# Designing a minibinder for thioredoxin-like protein CXXS1

Our target is thioredoxin-like protein CXXS1, from Magnoliopsida.

Target sequence: MARVVKIDSAESWNFYVSQAKNQNCPIVAHFTALWCIPSVFMNSFFEELAFNYKDALFLIVDVDEVKEVASQLEVKAMPTFLFLKDGNAMDKLVGANPDEIKKRVDGFVQSSRVVHIA

Starting binder: SKEPTEKEKGIIKRLLKKLKVLLKFIMGDEFDENNIDPKKVKKAYFEKYKDKLAKGSEEFVKINEVYLNIAAEFVKRGAKGEKLTLDILNQ

A model of the two together, with the target as the first chain:
């Protein structure tokens, strides 16, 4: 499985969300655009996050290339990170702060694993 | 600045590649990674994306301008053979 999957269509989005749901796998999705320069910077950091958090699926969506997905999820501000579990958006983070994004990713992925143990 | 780790070197390399693609897209045929002028890059960006920027808040425009300047400097320094670090991202 690629560490970061670039979504190229609404069908591809639906496929990966369904696949992750079936595997009980949390999703972190980065919504990016070329005109949103901070989001371009975040893509390299996002790749590093994906390498470090192999039990989550990391998706990148260019809002101009796949307008339907951004519209459906009401992604209006840039950059945006969505956190999905079981096909549901559980959290949303707007902005390009690497420390805050890492903290949210860590908490989200840990909560997906640890619930069974407690 | 201290020597980047092997992981940081990989991040830097991938970031540099992405920023070159971005600047090439913004500048078009005028892009020359060996002759980066941040003022020209900024002018081209604002002209190319004026409709997107007009819809954005004042804060959004300012943040993009800051990061665009960082991108131009990062590519410019890379082309000169300067050692790049991730410290530039803390501006």
């Amino acid at each position: 499985m690629a560490r970061v999957v670039k979504i190229d269509s609404a069908e591809s989005w639906n496929f990966y969300v369904s696949q992750a749901k079936n595997q009980n796998c949390p999703i972190v999705a980065h919504f990016t655009a070329l005109w949103c320069i901070p989001s371009v910077f975040m893509n390299s950091f996002f790749e590093e996050l994906a390498f470090n958090y192999k039990d989550a699926l990391f998706l990148i969506v260019d809002v101009d290339e796949v307008k339907e997905v951004a519209s459906q999820l009401e992604v209006k501000a840039m950059p945006t990170f969505l956190f999905l579990k079981d096909g549901n958006a559980m959290d949303k983070l707007v902005g390009a702060n690497p420390d805050e994004i890492k903290k949210r990713v860590d908490g989200f992925v840990q909560s997906s694993r640890v619930v069974h143990i407690a | 600045s201290k020597e980047p780790t092997e992981k940081e070197k990989g991040i830097i390399k991938r970031l540099l590649k992405k920023l070159k693609v971005l600047l090439k897209f913004i500048m078009g045929d005028e892009f020359d990674e060996n002759n980066i002028d941040p003022k020209k890059v900024k002018k081209a960006y604002f002209e190319k994306y004026k409709d997107k920027l007009a819809k954005g808040s004042e804060e959004f425009v300012k943040i993009n301008e800051v990061y665009l300047n960082i991108a131009a400097e990062f590519v410019k320094r890379g082309a000169k053979g300067e050692k790049l670090t991730l410290d530039i991202l803390n501006q």

All the structures and outcomes here are computational predictions, untested by experiment.

## 1. L19V

After L19V, the binder is predicted to lose affinity relative to the starting design. Leu19, on the binder's first helix, rests against the target's Phe41. Valine still reaches that ring, but it is shorter and less comfortable in a helix, and either difference could explain the loss. We keep leucine.

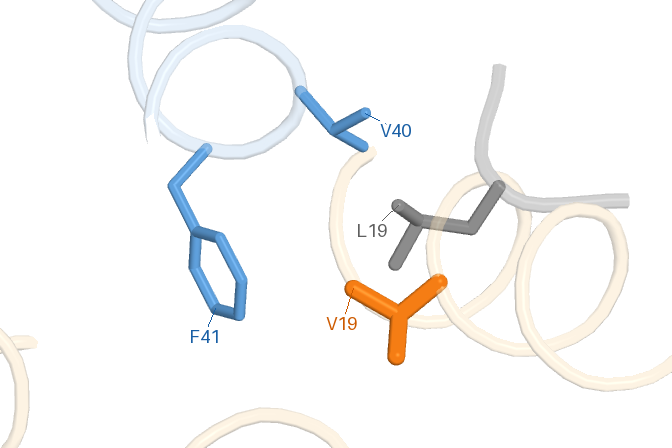
L19V beside target Val40 and Phe41, with the old side chain gray, the new one orange and target residues blue. These views use one predicted model apiece and draw its polar contacts as dashes; a bond that most other predictions lack is treated as absent in the text.

## 2. Y67L

Let's talk about Y67L. It hurts predicted binding. Tyr67, on the third helix, lies against the target's Ile37, Pro38 and Phe41. Leucine touches the same residues, though elsewhere binder Ile11 loses contact with target Glu48. A broad aromatic ring probably covers this hydrophobic patch better, so tyrosine stays.

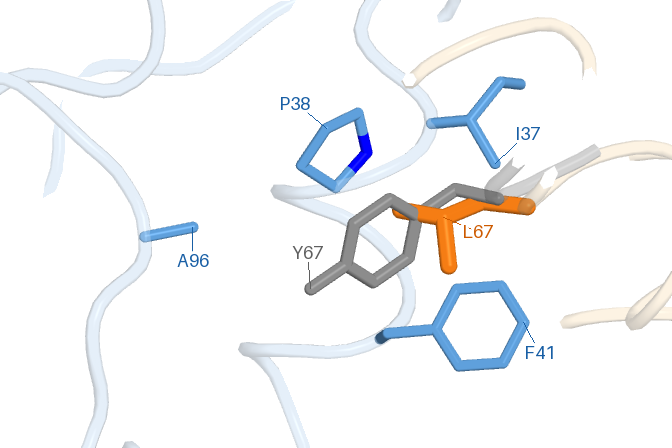
Y67L with target Ile37, Pro38, Phe41 and Ala96.

## 3. K18N, F25D, I70A and K76R

For this binder, K18N, F25D, I70A and K76R together help modelled binding. Position 18 trades a salt bridge with target Glu47, along with some packing, for a hydrogen bond to target Ser44. Asp25 touches target Leu34, as phenylalanine did. Ala70 only grazes target Phe41, and position 76 has no stable contact before or after.

Elsewhere, binder Ile11 reaches target Phe45, binder Arg14 settles against Ser44, and binder Lys7 comes near the target's similarly charged Lys102. We can't credit any one substitution, and all four go forward as the current lead.

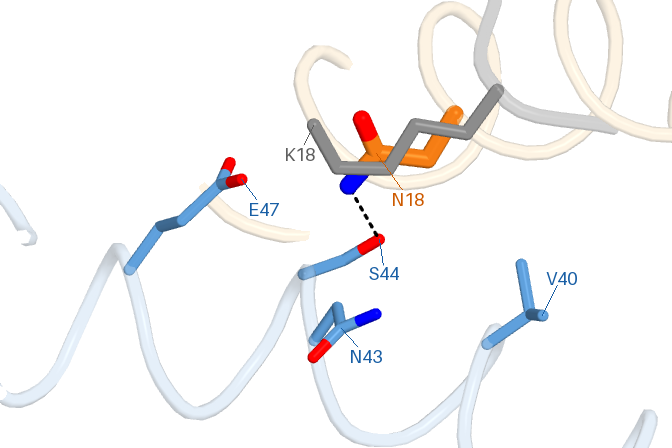
K18N with target Val40, Asn43, Ser44 and Glu47.

## 4. D25N, Y45F, I63M and L89Y

With the current lead as the baseline, D25N, Y45F, I63M and L89Y leave predicted affinity about level. On the binder's second helix, Phe45 keeps tyrosine's packing against target Trp35 and Ile37, but has no hydroxyl to bond with the Trp35 backbone. Asn25 loosens from target Leu34, Met63 gains contact with target Pro38, and Tyr89 stays on target Phe41. Gains and losses may cancel, or each may be small. None of these is kept.

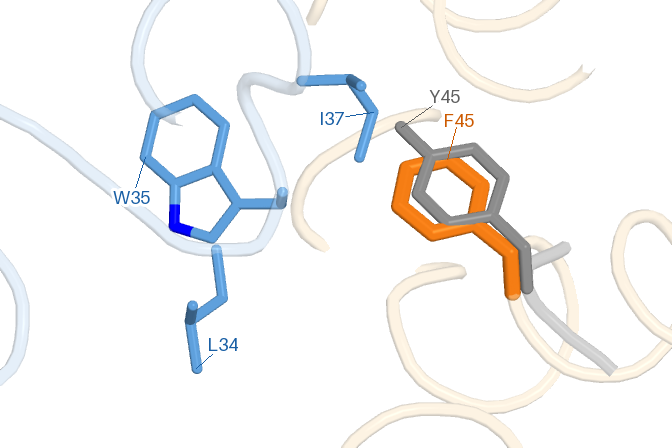
Y45F with target Leu34, Trp35 and Ile37.

## 5. Y45E

After Y45E, we expect a large loss in affinity relative to the current lead. Glutamate hardly reaches target Trp35 and Ile37, so both the packing and the backbone hydrogen bond go, and contacts shift along the binder's first helix too. Remember that phenylalanine was tolerated here, albeit alongside other substitutions. That suggests this site wants an uncharged ring more than it needs the hydroxyl. Tyrosine remains.

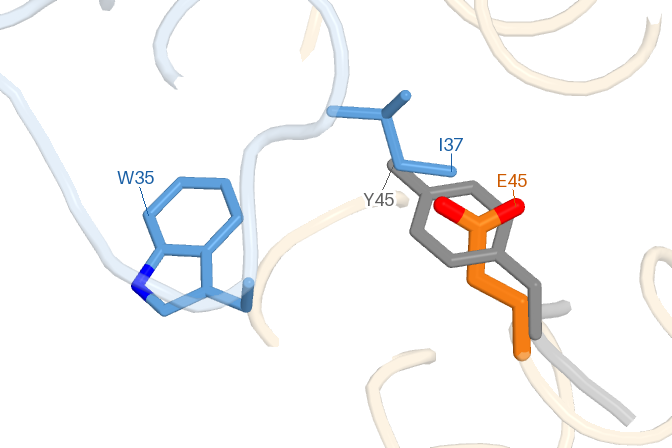
Y45E near target Trp35 and Ile37, with the old binder laid onto the new pose.

## 6. I11T

Now consider I11T. It makes little difference to computed binding. Ile11, on the first helix, leans on target Phe45 and Glu48, while threonine offers Glu48 a hydrogen bond instead. Binder Arg14 loses its salt bridge to that glutamate, and binder Ile88 picks up target Phe41. It looks like an even trade, and we stay with isoleucine.

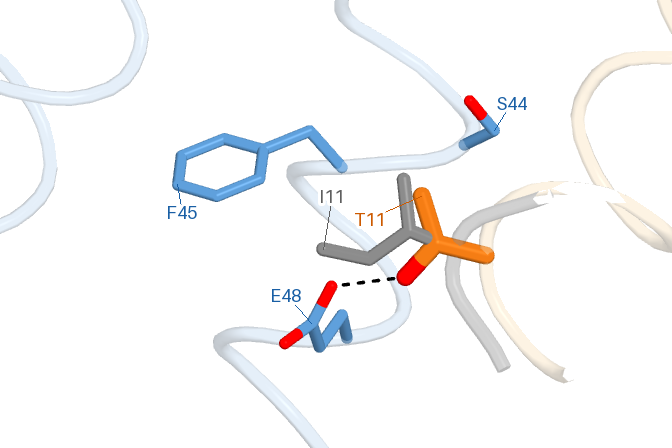
I11T with target Ser44, Phe45 and Glu48.

## 7. R14T

For this binder, R14T is predicted to be roughly binding-neutral. Threonine still touches target Ser44, but the salt bridge to target Glu48 disappears, as do the backbone hydrogen bonds linking binder positions 14 and 15 with Ser44. The contacts don't explain why that costs so little, although exposed salt bridges often contribute only modestly. Arginine stays.

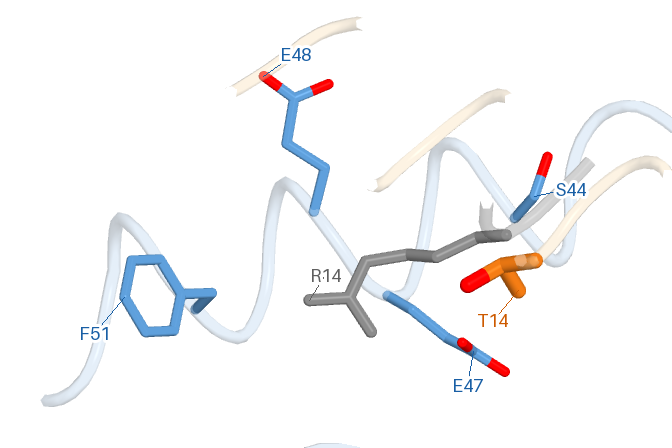
R14T with target Ser44, Glu47, Glu48 and Phe51.

## 8. K7E

Measured against the current lead in the model, K7E raises predicted affinity. Lys7, early in the first helix, puts a positive charge close to the target's Lys102. Glutamate turns that pairing into a salt bridge and keeps the packing on target Glu48. Binder Asn18 also gains a hydrogen bond to target Glu47. Replacing repulsion with attraction is the likely explanation, and this variant becomes the current lead.

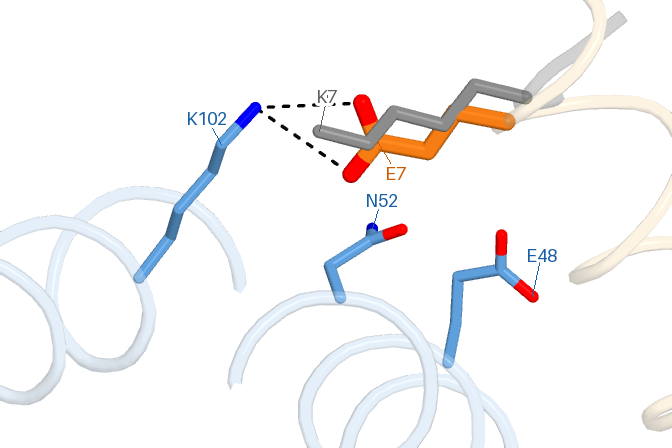
K7E with target Glu48, Asn52 and Lys102.

## 9. E7Q, L22F, K52Y and N64V

After E7Q, L22F, K52Y and N64V, the binder shows a steep drop in predicted affinity. Neutral Gln7 gives up the salt bridge to target Lys102, and Tyr52 gives up the one to target Asp64. Val64 cannot make asparagine's hydrogen bond to the target's Ile37 backbone. Phe22 keeps target Ile37 and Val40 but loses Leu34. With so much disturbed, we can't apportion the blame, and we discard the set.

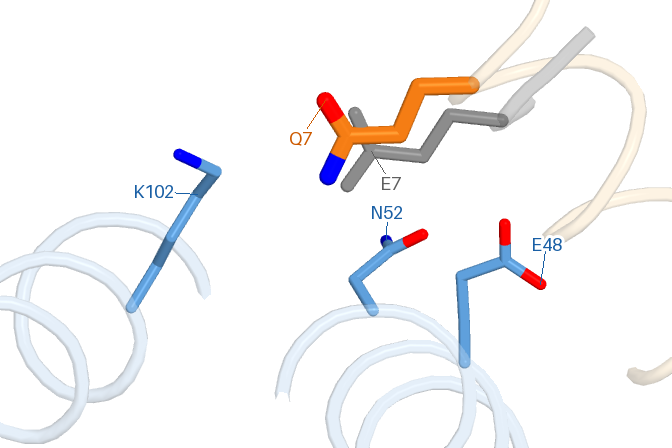
E7Q with target Glu48, Asn52 and Lys102.

## 10. N18D

Let's look at N18D. It weakens binding in the prediction. Binder Asn18 hydrogen-bonds to target Ser44 and Glu47. Aspartate is nearly the same shape, but it has no side-chain hydrogen to donate, and its charge probably repels Glu47. It makes only glancing contact, and the salt bridge between binder Glu7 and target Lys102 breaks as well. We keep asparagine.

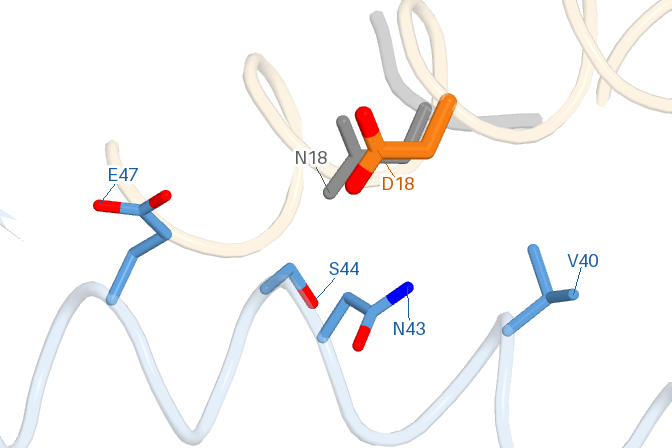
N18D with target Val40, Asn43, Ser44 and Glu47.

## 11. N18D, Y45F, F60W and Y67L

For this binder, combining N18D, Y45F, F60W and Y67L severely hinders modelled binding. Asp18 again loses its hydrogen bonds, Phe45 lacks the bond to the target's Trp35 backbone, and Leu67 now misses target Phe41. Trp60 touches target Trp35 and Cys36, just as phenylalanine did. N18D and Y67L were each unfavorable alone, so their costs may be adding up. The current lead stands.

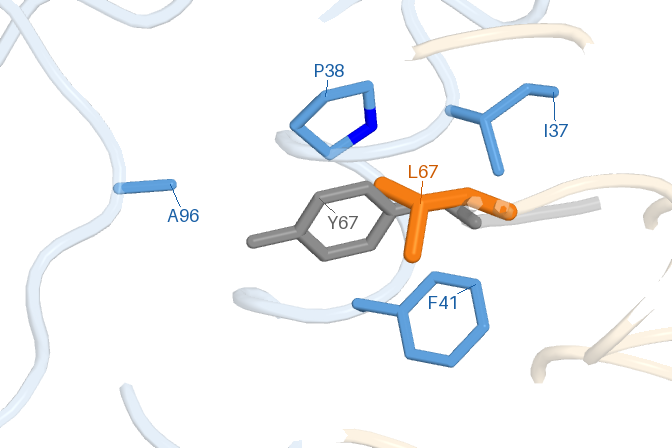
Y67L with target Ile37, Pro38, Phe41 and Ala96.

## 12. N64V

Taking the current lead as the baseline, N64V lowers computed affinity. Asn64, on the binder's third helix, sits against target Ile37 and hydrogen-bonds to its backbone. Valine loses both interactions and touches target Pro38 instead, while the distant salt bridge to target Lys102 also goes. Even beside a greasy side chain, the target's backbone seems to want a polar partner. Asparagine stays.

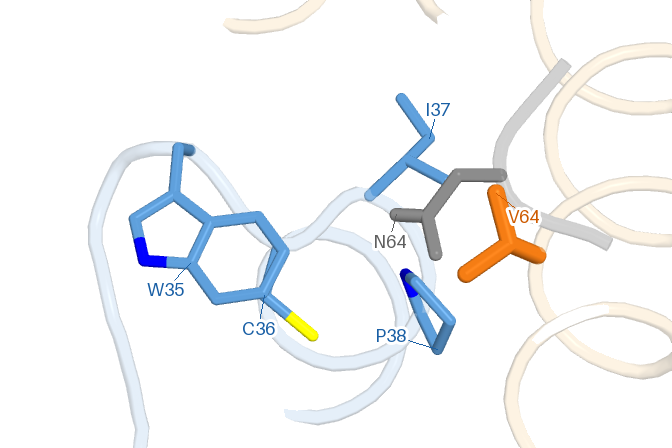
N64V with target Trp35, Cys36, Ile37 and Pro38.

## 13. L89F

After L89F, predicted affinity is on a par with the current lead. Leu89, on the fourth helix, touches target Phe41 and Phe45. Phenylalanine keeps only Phe41, and binder Leu19 and Ala71 lose contact with that ring. Perhaps the larger side chain makes up for the contacts it displaces. With no advantage, we retain leucine.

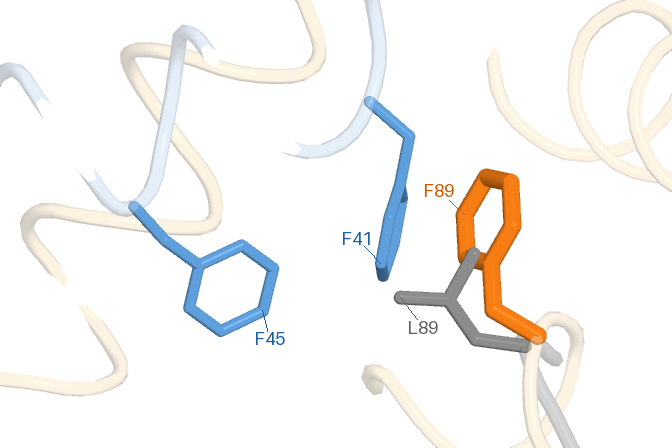
L89F with target Phe41 and Phe45.

## 14. Y67W

Let's turn to Y67W. It leaves expected binding about where it was. Tryptophan covers target Ile37, Pro38 and Phe41, as tyrosine does, and extends to Ala96. Set beside the leucine result, this suggests that an aromatic face matters here, while extra reach adds little. Tyrosine keeps its place.

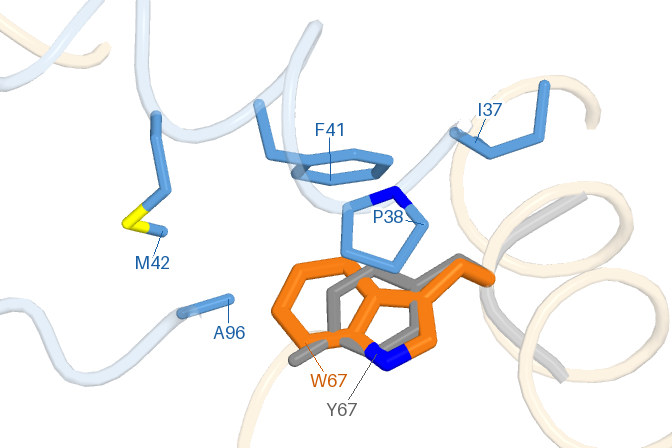
Y67W with target Ile37, Pro38, Phe41, Met42 and Ala96.

## 15. I11T, N18M, K52E and Y67G

For this binder, I11T, N18M, K52E and Y67G together greatly hinder predicted binding. Gly67 has no side chain to cover the target's hydrophobic patch. Glu52 places a negative charge beside target Asp64, where lysine made a salt bridge. Met18 replaces hydrogen bonds with packing on target Asn43, Ser44 and Glu47, and Thr11 again bonds to target Glu48. I11T was neutral alone, so suspicion falls on the others, but we can't separate them. None goes forward.

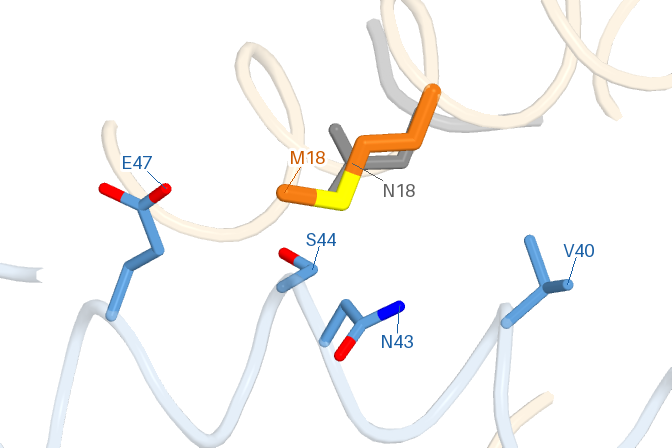
N18M with target Val40, Asn43, Ser44 and Glu47.

## 16. L68F

Against the current lead, L68F lowers modelled affinity. Either side chain at this third-helix position touches target Ile37. With phenylalanine, though, binder Leu22 and Asp25 lose target Leu34, and binder Tyr45 loses its packing on target Trp35. The bulkier ring may be pushing that loop away from its other partners, so leucine stays.

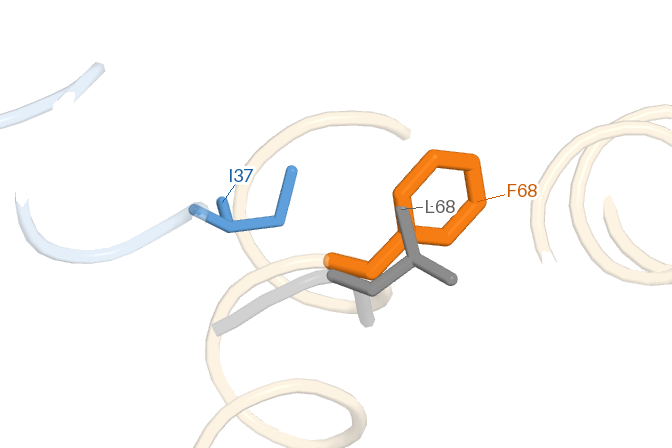
L68F beside target Ile37.

## What this target wants

The best design overall is variant 8, which carries K7E, K18N, F25D, I70A and K76R. It is predicted to bind far better than the starting design, and its interface is modelled with confidence.

Final binder: SKEPTEEEKGIIKRLLKNLKVLLKDIMGDEFDENNIDPKKVKKAYFEKYKDKLAKGSEEFVKINEVYLNAAAEFVRRGAKGEKLTLDILNQ

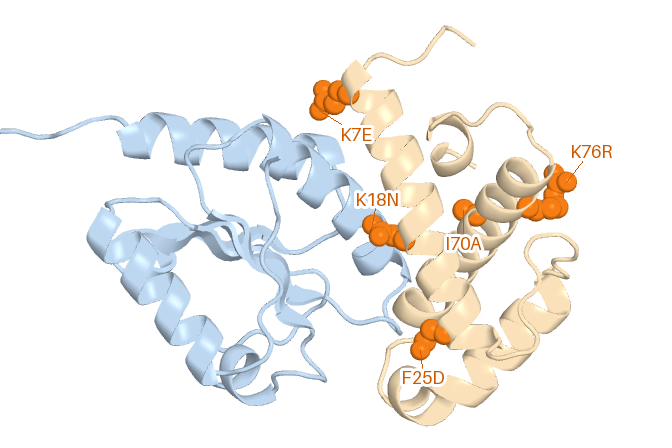
The final complex, with the target pale blue, the binder pale orange and side chains that differ from the start as orange spheres.

The predictions favor close hydrophobic coverage of the target's Trp35, Ile37, Pro38 and Phe41. On the binder, that means aromatic rings at 45 and 67, and leucine at 19 and 68, supported by Leu15, Leu22, Tyr49, Phe60, Ala71 and Leu89.

They also favor well-matched polar partners: binder Asn64 for the target's Ile37 backbone, Asn18 for target Ser44 and Glu47, and Glu7 for target Lys102. Binder Lys52 pairs with target Asp64, though it was never changed alone. Binder positions 11, 14 and 89 appear more forgiving.

What the predictions disfavor is shrinking the binder's side chain at 19 or 67, crowding 68, removing the hydrogen bond at 64, putting an acid at 18 or 45, and facing the target's Lys102 with another positive charge.